# Mutating a nanobody against a DUF433 domain-containing protein

Target, a DUF433 domain-containing protein from Chloroflexota: MIPAAPTITIPLHTDEEGVIRVGKSRVRLEQIIHAYYLGETPEGIVDSFPSLTTSDVYAVVAYYLANRQAVDAYVRQRDEQVEQIIHEMQSNLTPEARDLRTRLRAYKDDQKKHQ

Starting nanobody, numbered sequentially along the chain: QVQLVESGGGSVQAGGSLRLSCAASGNIDIVLMYGWFRQGPGKEREGVASILVVLGDTYYTDSVKGRFTISQDNAKNTIYLQMNSLKPEDTAMYFCAGGRRLRPKALKVEQYDYWGRGTQVTVSS

The predicted pose of the binder on its target:
């Protein structure tokens, strides 16, 4: 049976810190968008983020394609916030701690792809 | 830069309605939230309503809940404040604001980066 007025709810919400998250998970919207930009299919994204359903990921990608300008602006702002945090940490770090932060940043970039 | 221009202010009897408009222009694709603020005589500027651009969530200060509605029309780059059941205490200069950082419940002046010049709303008893 097909509902007379079928709708789906896009599984996105903004938490109290202003972070947009997906479904009932801790996955952030920008993680999905970054994976999509790297060429991952929705199915590949689900493999990387097993707390999400295939329906969740397809809905998020569809929402993104319909709202590119706003979502791109949001993702850029999130990336800038991360860079600002890194910059503030750099101003207080020894050379050894700075090296560790660089390695952690590379790890977080890899984690976005495989979460 | 981002430019915000308010319109729709005026005088109205208590119980009446007004709709404010805020036309946004310039580099507006970096604006992730909009707000309406007001400042009465001798008072500090206070948040009235805000809207998040991406998902469209809205927030209101308690004194206007149920009476005011913030909305956006992305095709016209315009943000509205529908004000119903107006009271004399709603008399103020009303300002549109835009913010680059997405924040829920964004009703604080320091959370906004861009400001209009304001439009006067006067509610007589």
């Amino acid at each position: 049976m097909i509902p007379a007025a079928p709708t789906i709810t896009i599984p996105l919400h903004t938490d109290e810190e202003g972070v947009i998250r997906v479904g009932k998970s801790r996955v952030r919207l920008e993680q999905i968008i970054h994976a999509y930009y790297l060429g991952e299919t929705p199915e590949g994204i689900v493999d990387s983020f097993p707390s999400l359903t295939t329906s969740d990921v397809y809905a998020v990608v569809a929402y993104y394609l319909a709202n590119r300008q706003a979502v791109d602006a949001y993702v850029r702002q999130r990336d800038e916030q991360v860079e600002q945090i890194i910059h503030e940490m750099q101003s207080n770090l020894t050379p050894e701690a700075r090296d560790l932060r660089t390695r952690l940043r590379a790890y977080k970039d890899d984690q976005k792809k495989h979460q | 830069q981002v430019q915000l221009v308010e319109s729709g202010g005026g005088s109205v009897q208590a119980g009446g309605s007004l709709r404010l408009s805020c036309a946004a222009s310039g580099n507006i694709d970096i604006v992730l939230m909009y707000g309406w603020f007001r400042q009465g005589p001798g008072k500090e500027r206070e948040g009235v309503a805000s809207i998040l651009v991406v998902l469209g969530d809205t927030y209101y200060t308690d004194s206007v809940k149920g009476r005011f509605t913030i909305s956006q029309d992305n095709a016209k780059n315009t943000i509205y404040l529908q004000m119903n059941s107006l009271k004399p205490e709603d008399t103020a200069m009303y300002f549109c604001a835009g913010g680059r950082r997405l924040r829920p419940k964004a009703l604080k002046v320091e959370q906004y980066d861009y400001w209009g010049r304001g439009t006067q709303v006067t509610v007589s008893s």

All structures and binding outcomes here are computational predictions, and none comes from an assay.

## Round 1: L52F and L55V

Problem: In the binder's CDR2, Leu52 rests on target Thr14, and Leu55 on target Leu12, His13, Ile20 and Tyr63. Is the L52F/L55V variant expected to keep, gain or lose binding?

Solution: It is likely to lose a great deal, so the starting design remains the incumbent. No reliable pose emerges. Phenylalanine may crowd Thr14, or valine may fall short of its partners; this round cannot separate them.

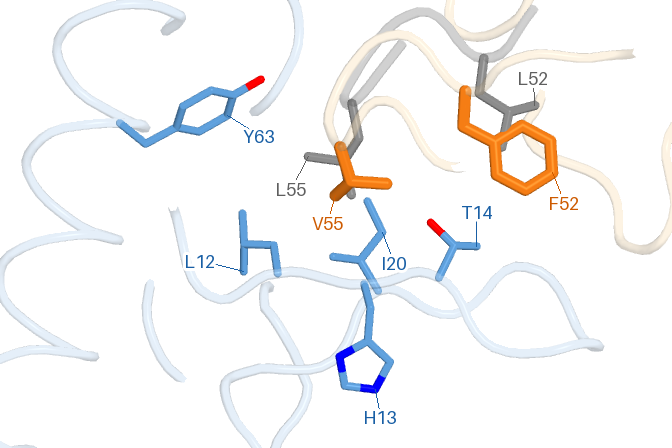
L52F and L55V near target Leu12, His13, Thr14, Ile20 and Tyr63, with old side chains gray, new ones orange and target residues blue. Here and below, any dashes link polar atoms that lie close in one sampled model; some don't hold up in repeat predictions, and the text doesn't count them.

## Round 2: L32Y

Problem: Binder Leu32, in CDR1, lies against the target's helical Ala73, Tyr74 and Gln77. Evaluate the predicted effect of L32Y on affinity.

Solution: Predicted affinity falls sharply, and the mutation is dropped. The variant cannot be placed with confidence. A larger ring may be hard to accommodate in this particular design, but no contacts confirm that.

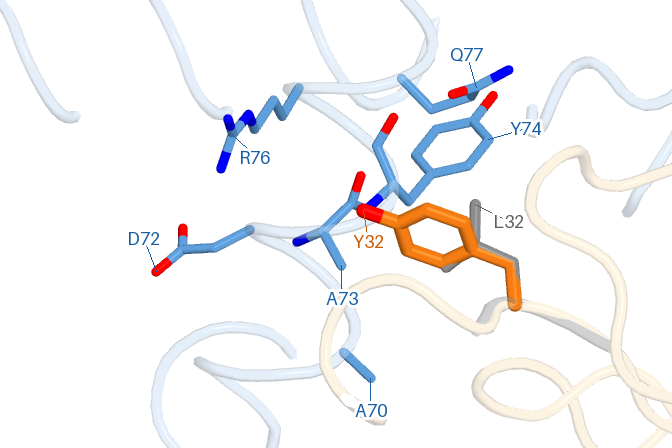
L32Y laid onto the earlier design's pose, near target Ala73, Tyr74 and Gln77.

## Round 3: D57E

Problem: Binder Asp57, in CDR2, hydrogen-bonds to target Thr14. Does the D57E variant lose predicted affinity?

Solution: No, it gains predicted affinity and becomes the incumbent. Glu57 keeps that bond and also reaches the Thr14 backbone, probably thanks to its extra methylene. Elsewhere, binder Pro104 trades target Gly18 for Asp15, and binder Val54 leaves target Ala70.

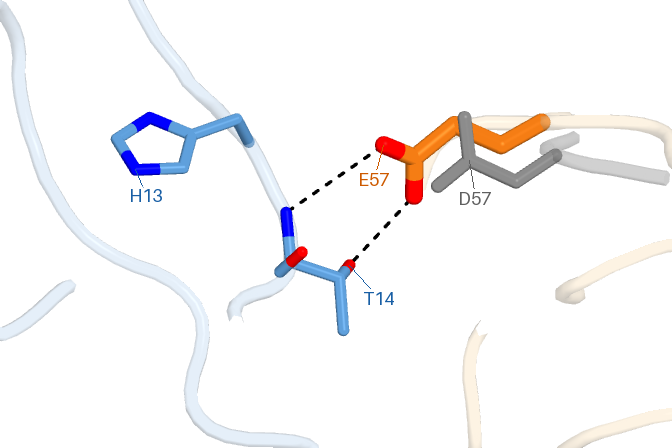
D57E beside target His13 and Thr14.

## Round 4: P104H

Problem: Binder Pro104, in CDR3, sits against target Asp15 and Glu16. Is the predicted effect of P104H positive, negative or null?

Solution: Negative, so proline stays. His104 keeps both contacts and hydrogen-bonds to the backbone of target Thr14 and Asp15, while binder Val54 regains target Ala70. These additions do not explain the decline.

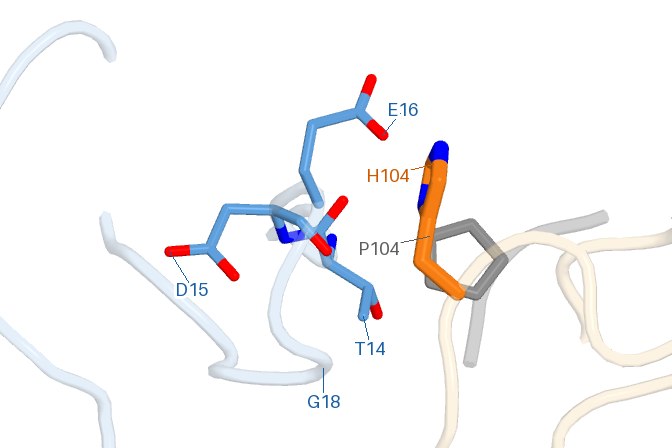
P104H beside target Thr14, Asp15 and Glu16.

## Round 5: V54Y

Problem: Binder Val54, in CDR2, nestles against target Ile20 and Tyr74, with a backbone hydrogen bond to target Tyr63. Is V54Y expected to harm or help the complex?

Solution: It is predicted to be very harmful and is discarded. No dependable pose is found, suggesting that this hydrophobic site has too little room for tyrosine.

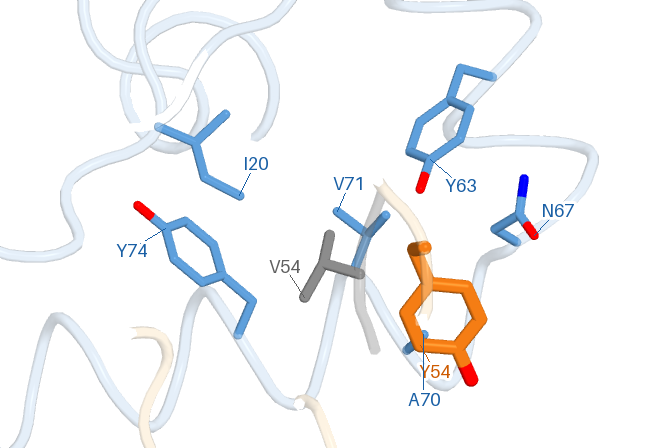
V54Y among target Ile20, Tyr63, Ala70, Val71 and Tyr74.

## Round 6: V54F

Problem: The same binder valine touches target Ile20, Tyr63 and Tyr74. Should V54F keep, gain or lose binding?

Solution: It is likely to lose heavily, again without a trustworthy pose, and valine stays. Phenylalanine lacks tyrosine's hydroxyl, so ring bulk is the likelier shared problem.

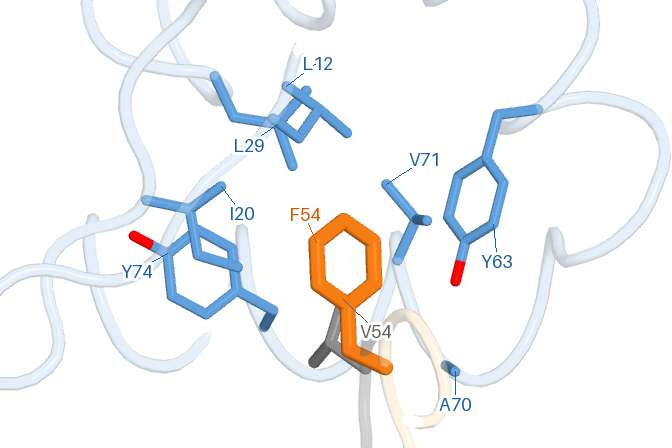
V54F among target Ile20, Tyr63, Val71 and Tyr74.

## Round 7: P104R

Problem: Binder Pro104 faces the target's acidic Asp15 and Glu16. How does P104R affect computed affinity?

Solution: Computed affinity decreases, and the incumbent stands. Arg104 keeps those contacts, forms a salt bridge with Glu16, and touches target Thr14, hydrogen-bonding to its backbone. Binder Val54 regains target Ala70. Complementary charge is apparently not enough, and the contacts leave the loss unexplained.

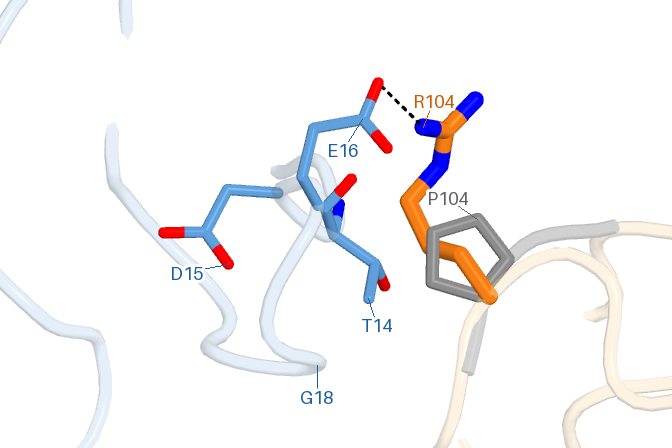
P104R beside target Thr14, Asp15 and Glu16.

## Round 8: L32Y and L55S

Problem: Binder Leu32 now meets target Tyr74 and Gln77, while binder Leu55 covers target Leu12, His13, Ile20 and Tyr63. Does L32Y/L55S lose predicted affinity?

Solution: No, predicted affinity is roughly preserved, though neither mutation is adopted. Tyr32 keeps leucine's partners, and Ser55 retains only Leu12. Binder Val54 gains target Ala70 and binder Glu57 gains target His13, while binder Arg100 loses its backbone bond to Gln77.

Tyrosine can therefore fit at 32, despite round 2. The small serine may let the binder settle differently, but Glu57 is also new since then.

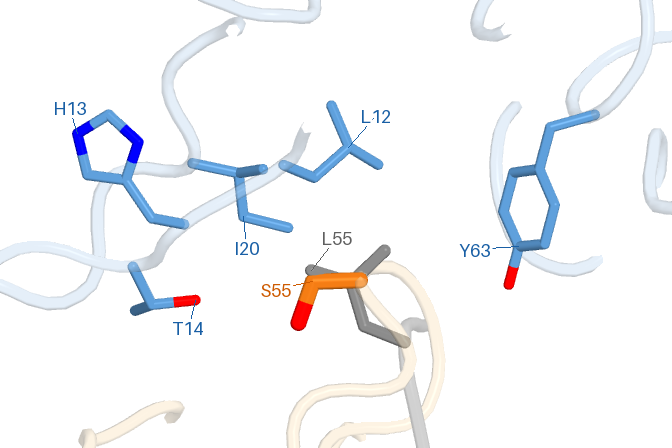
L55S near target Leu12, His13, Ile20 and Tyr63.

## Round 9: P104K

Problem: Binder Pro104 still borders target Asp15 and Glu16. Is the modelled effect of P104K positive, negative or null?

Solution: Essentially null, so the incumbent is unchanged. Lys104 keeps both contacts and forms a salt bridge with Glu16. That attraction may only offset the loss of proline's rigidity.

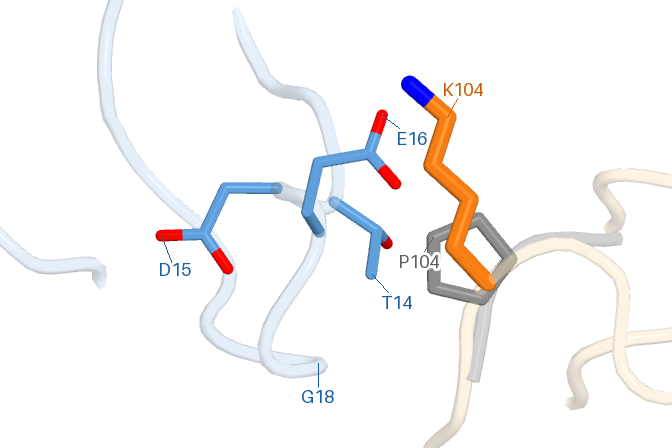
P104K beside target Thr14, Asp15 and Glu16.

## Round 10: D29T and L55H

Problem: Binder Asp29, in CDR1, hydrogen-bonds to target Gln69, and binder Leu55 lies on target Leu12, His13, Ile20 and Tyr63. Is D29T/L55H predicted to be harmful or helpful?

Solution: Very harmful, by prediction, and both are dropped. Thr29 merely grazes target Gln69 and Ala73. His55 keeps Leu12 and Ile20 and hydrogen-bonds to target Thr14, but leaves His13 and Tyr63. The lost Gln69 bond, a polar ring on a largely hydrophobic patch, or both could be responsible.

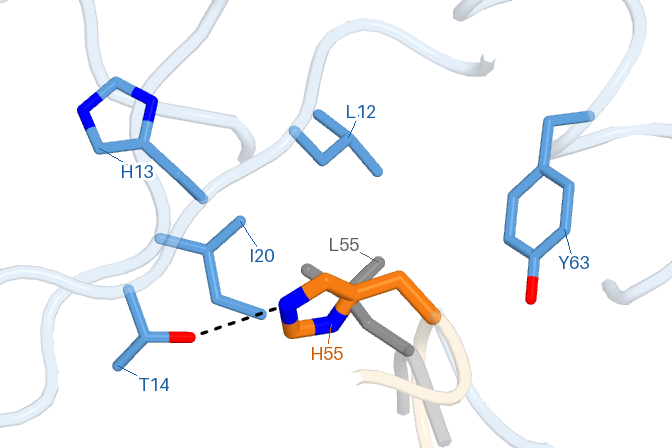
L55H near target Leu12, His13, Thr14, Ile20 and Tyr63.

## Round 11: L52N

Problem: Binder Leu52 leans on target Thr14. Is L52N expected to keep, gain or lose binding?

Solution: It is likely to gain, and becomes the incumbent. Asn52 replaces the nonpolar contact with a hydrogen bond to Thr14. An amide of about leucine's size probably suits this polar strand residue better.

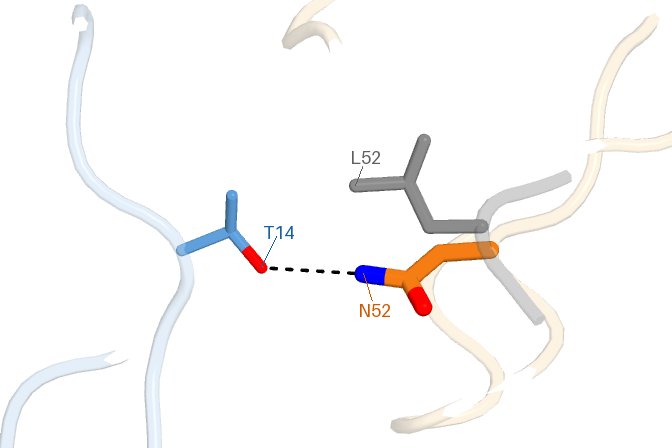
L52N beside target Thr14.

## Round 12: L102V

Problem: Binder Leu102, in CDR3, touches target Thr14, Gly18, Ile20 and Tyr74. Evaluate the predicted effect of L102V on affinity.

Solution: No discernible effect is predicted, and leucine stays. The shorter Val102 keeps Thr14 and Tyr74 but gives up Gly18 and Ile20, suggesting that those contacts add little here.

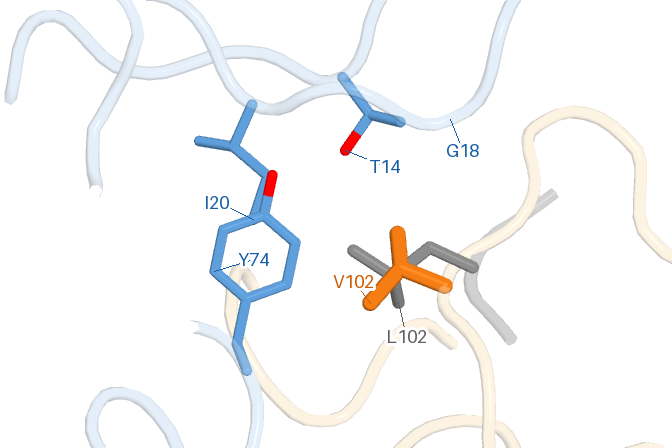
L102V among target Thr14, Gly18, Ile20 and Tyr74.

## Round 13: R100K

Problem: Binder Arg100, in CDR3, makes a backbone hydrogen bond to target Gln77. Does R100K lose predicted affinity?

Solution: No, predicted affinity is about the same, and arginine stays. Lys100 keeps the bond, as might be expected when it comes from the backbone and the side chain remains long and positive.

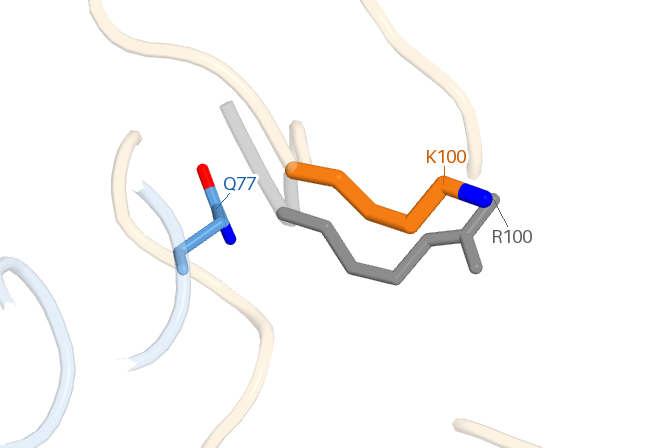
R100K beside target Gln77.

## Round 14: L55V

Problem: Binder Leu55 spans target Leu12, His13, Ile20 and Tyr63. Is the predicted effect of L55V alone positive, negative or null?

Solution: Negative, so leucine is retained. Val55 holds Leu12 and Ile20 but loses His13 and Tyr63, although binder Glu57 settles against target His13 and Thr14. Shorter reach may contribute, yet the smaller serine was tolerated alongside Tyr32, so valine's branching near the backbone or the surrounding residues may also matter.

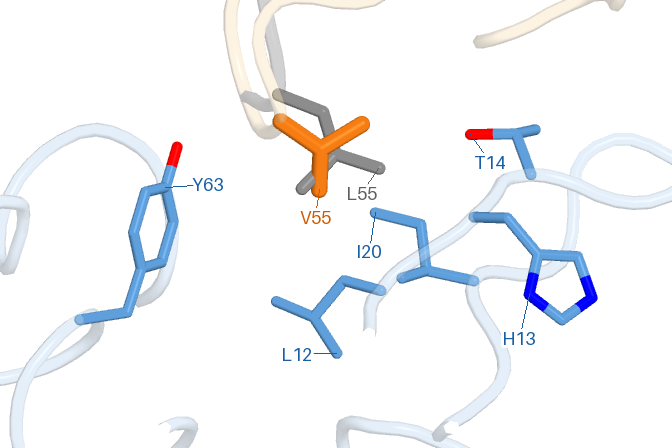
L55V near target Leu12, His13, Ile20 and Tyr63.

## Round 15: I30T and P104K

Problem: Binder Ile30, in CDR1, has no persistent target contact, and binder Pro104 now touches only target Glu16. Is I30T/P104K expected to harm or help the complex?

Solution: It is predicted to help, and the double mutant becomes the incumbent. Thr30 also makes no lasting contact. Lys104 lies against target Thr14, Asp15 and Glu16, with a salt bridge to Glu16. Since P104K alone was neutral before Asn52 arrived, the gain could reflect an indirect effect of Thr30, lysine in its new setting, or both.

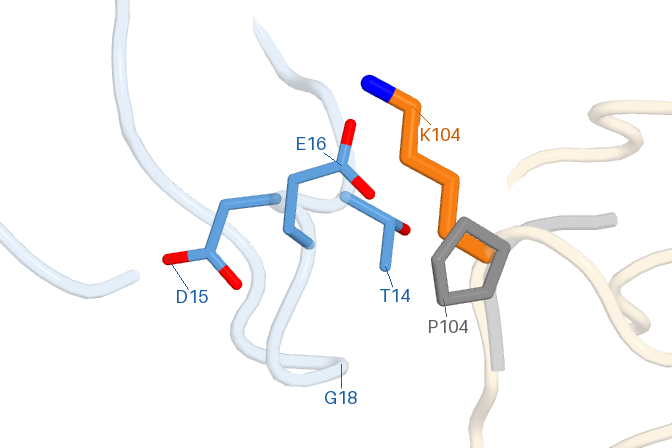
P104K beside target Thr14, Asp15 and Glu16.

## Round 16: E57A

Problem: Binder Glu57 hydrogen-bonds to target Thr14, including its backbone. Should E57A keep, gain or lose binding?

Solution: It is likely to lose binding, so glutamate stays. Ala57 has no stable target contact, though binder Leu102 picks up target Gly18. Together with round 3, this suggests that the carboxylate's bonds to Thr14 matter.

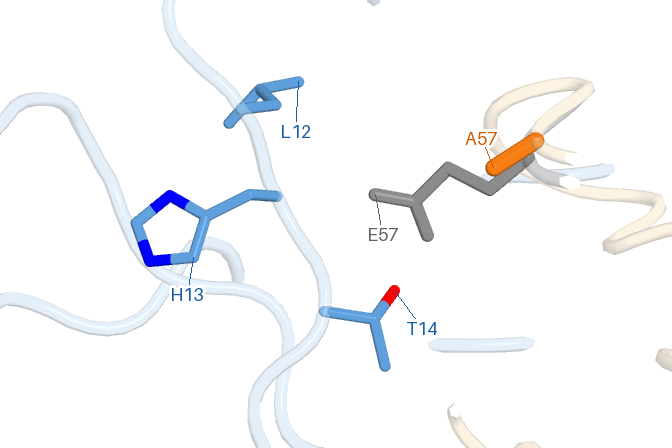
E57A near target Leu12, His13 and Thr14.

## The resulting design

The best design carries I30T, L52N, D57E and P104K. It is predicted to bind far better than the starting nanobody, with a confidently modelled interface.

Final sequence: QVQLVESGGGSVQAGGSLRLSCAASGNIDTVLMYGWFRQGPGKEREGVASINVVLGETYYTDSVKGRFTISQDNAKNTIYLQMNSLKPEDTAMYFCAGGRRLRKKALKVEQYDYWGRGTQVTVSS

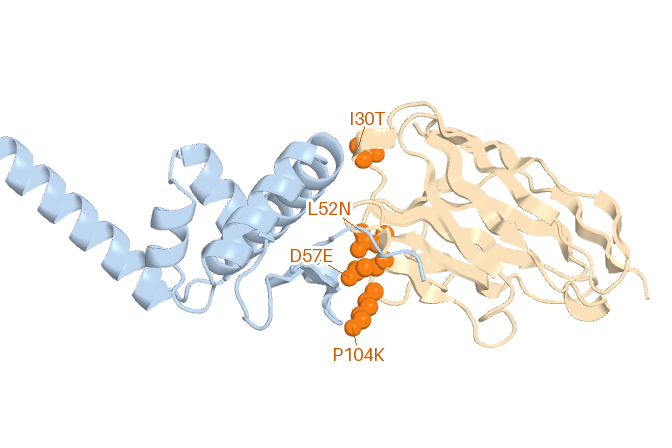
The whole final complex, with the target pale blue, the binder pale orange and the side chains at 30, 52, 57 and 104 as orange spheres.

## What this target wants from a binder

The predictions favor hydrogen-bonding partners around target Thr14: an amide at binder position 52 and a long carboxylate at 57. These give the clearest individual gains.

Beside them, the predictions favor aliphatic side chains. Binder Val54 fits against target Ile20, Val71 and Tyr74 while its backbone bonds to Tyr63, and binder Leu55 covers target Leu12, His13, Ile20 and Tyr63. Binder Leu32 lies along the helix at target Ala73, Tyr74 and Gln77. Binder position 102 accepts leucine or valine, and 100 accepts arginine or lysine. At 104, lysine pairs with target Glu16, though its predicted benefit appears only in the design with Thr30 and Asn52.

The predictions argue against aromatic rings at 54, valine at 55, alanine at 57, and histidine or arginine at 104. The pairs L52F/L55V and D29T/L55H also fare badly, and tyrosine at 32 is tolerated only in the variant carrying Ser55 and Glu57. Extra contacts alone do not guarantee better predicted binding.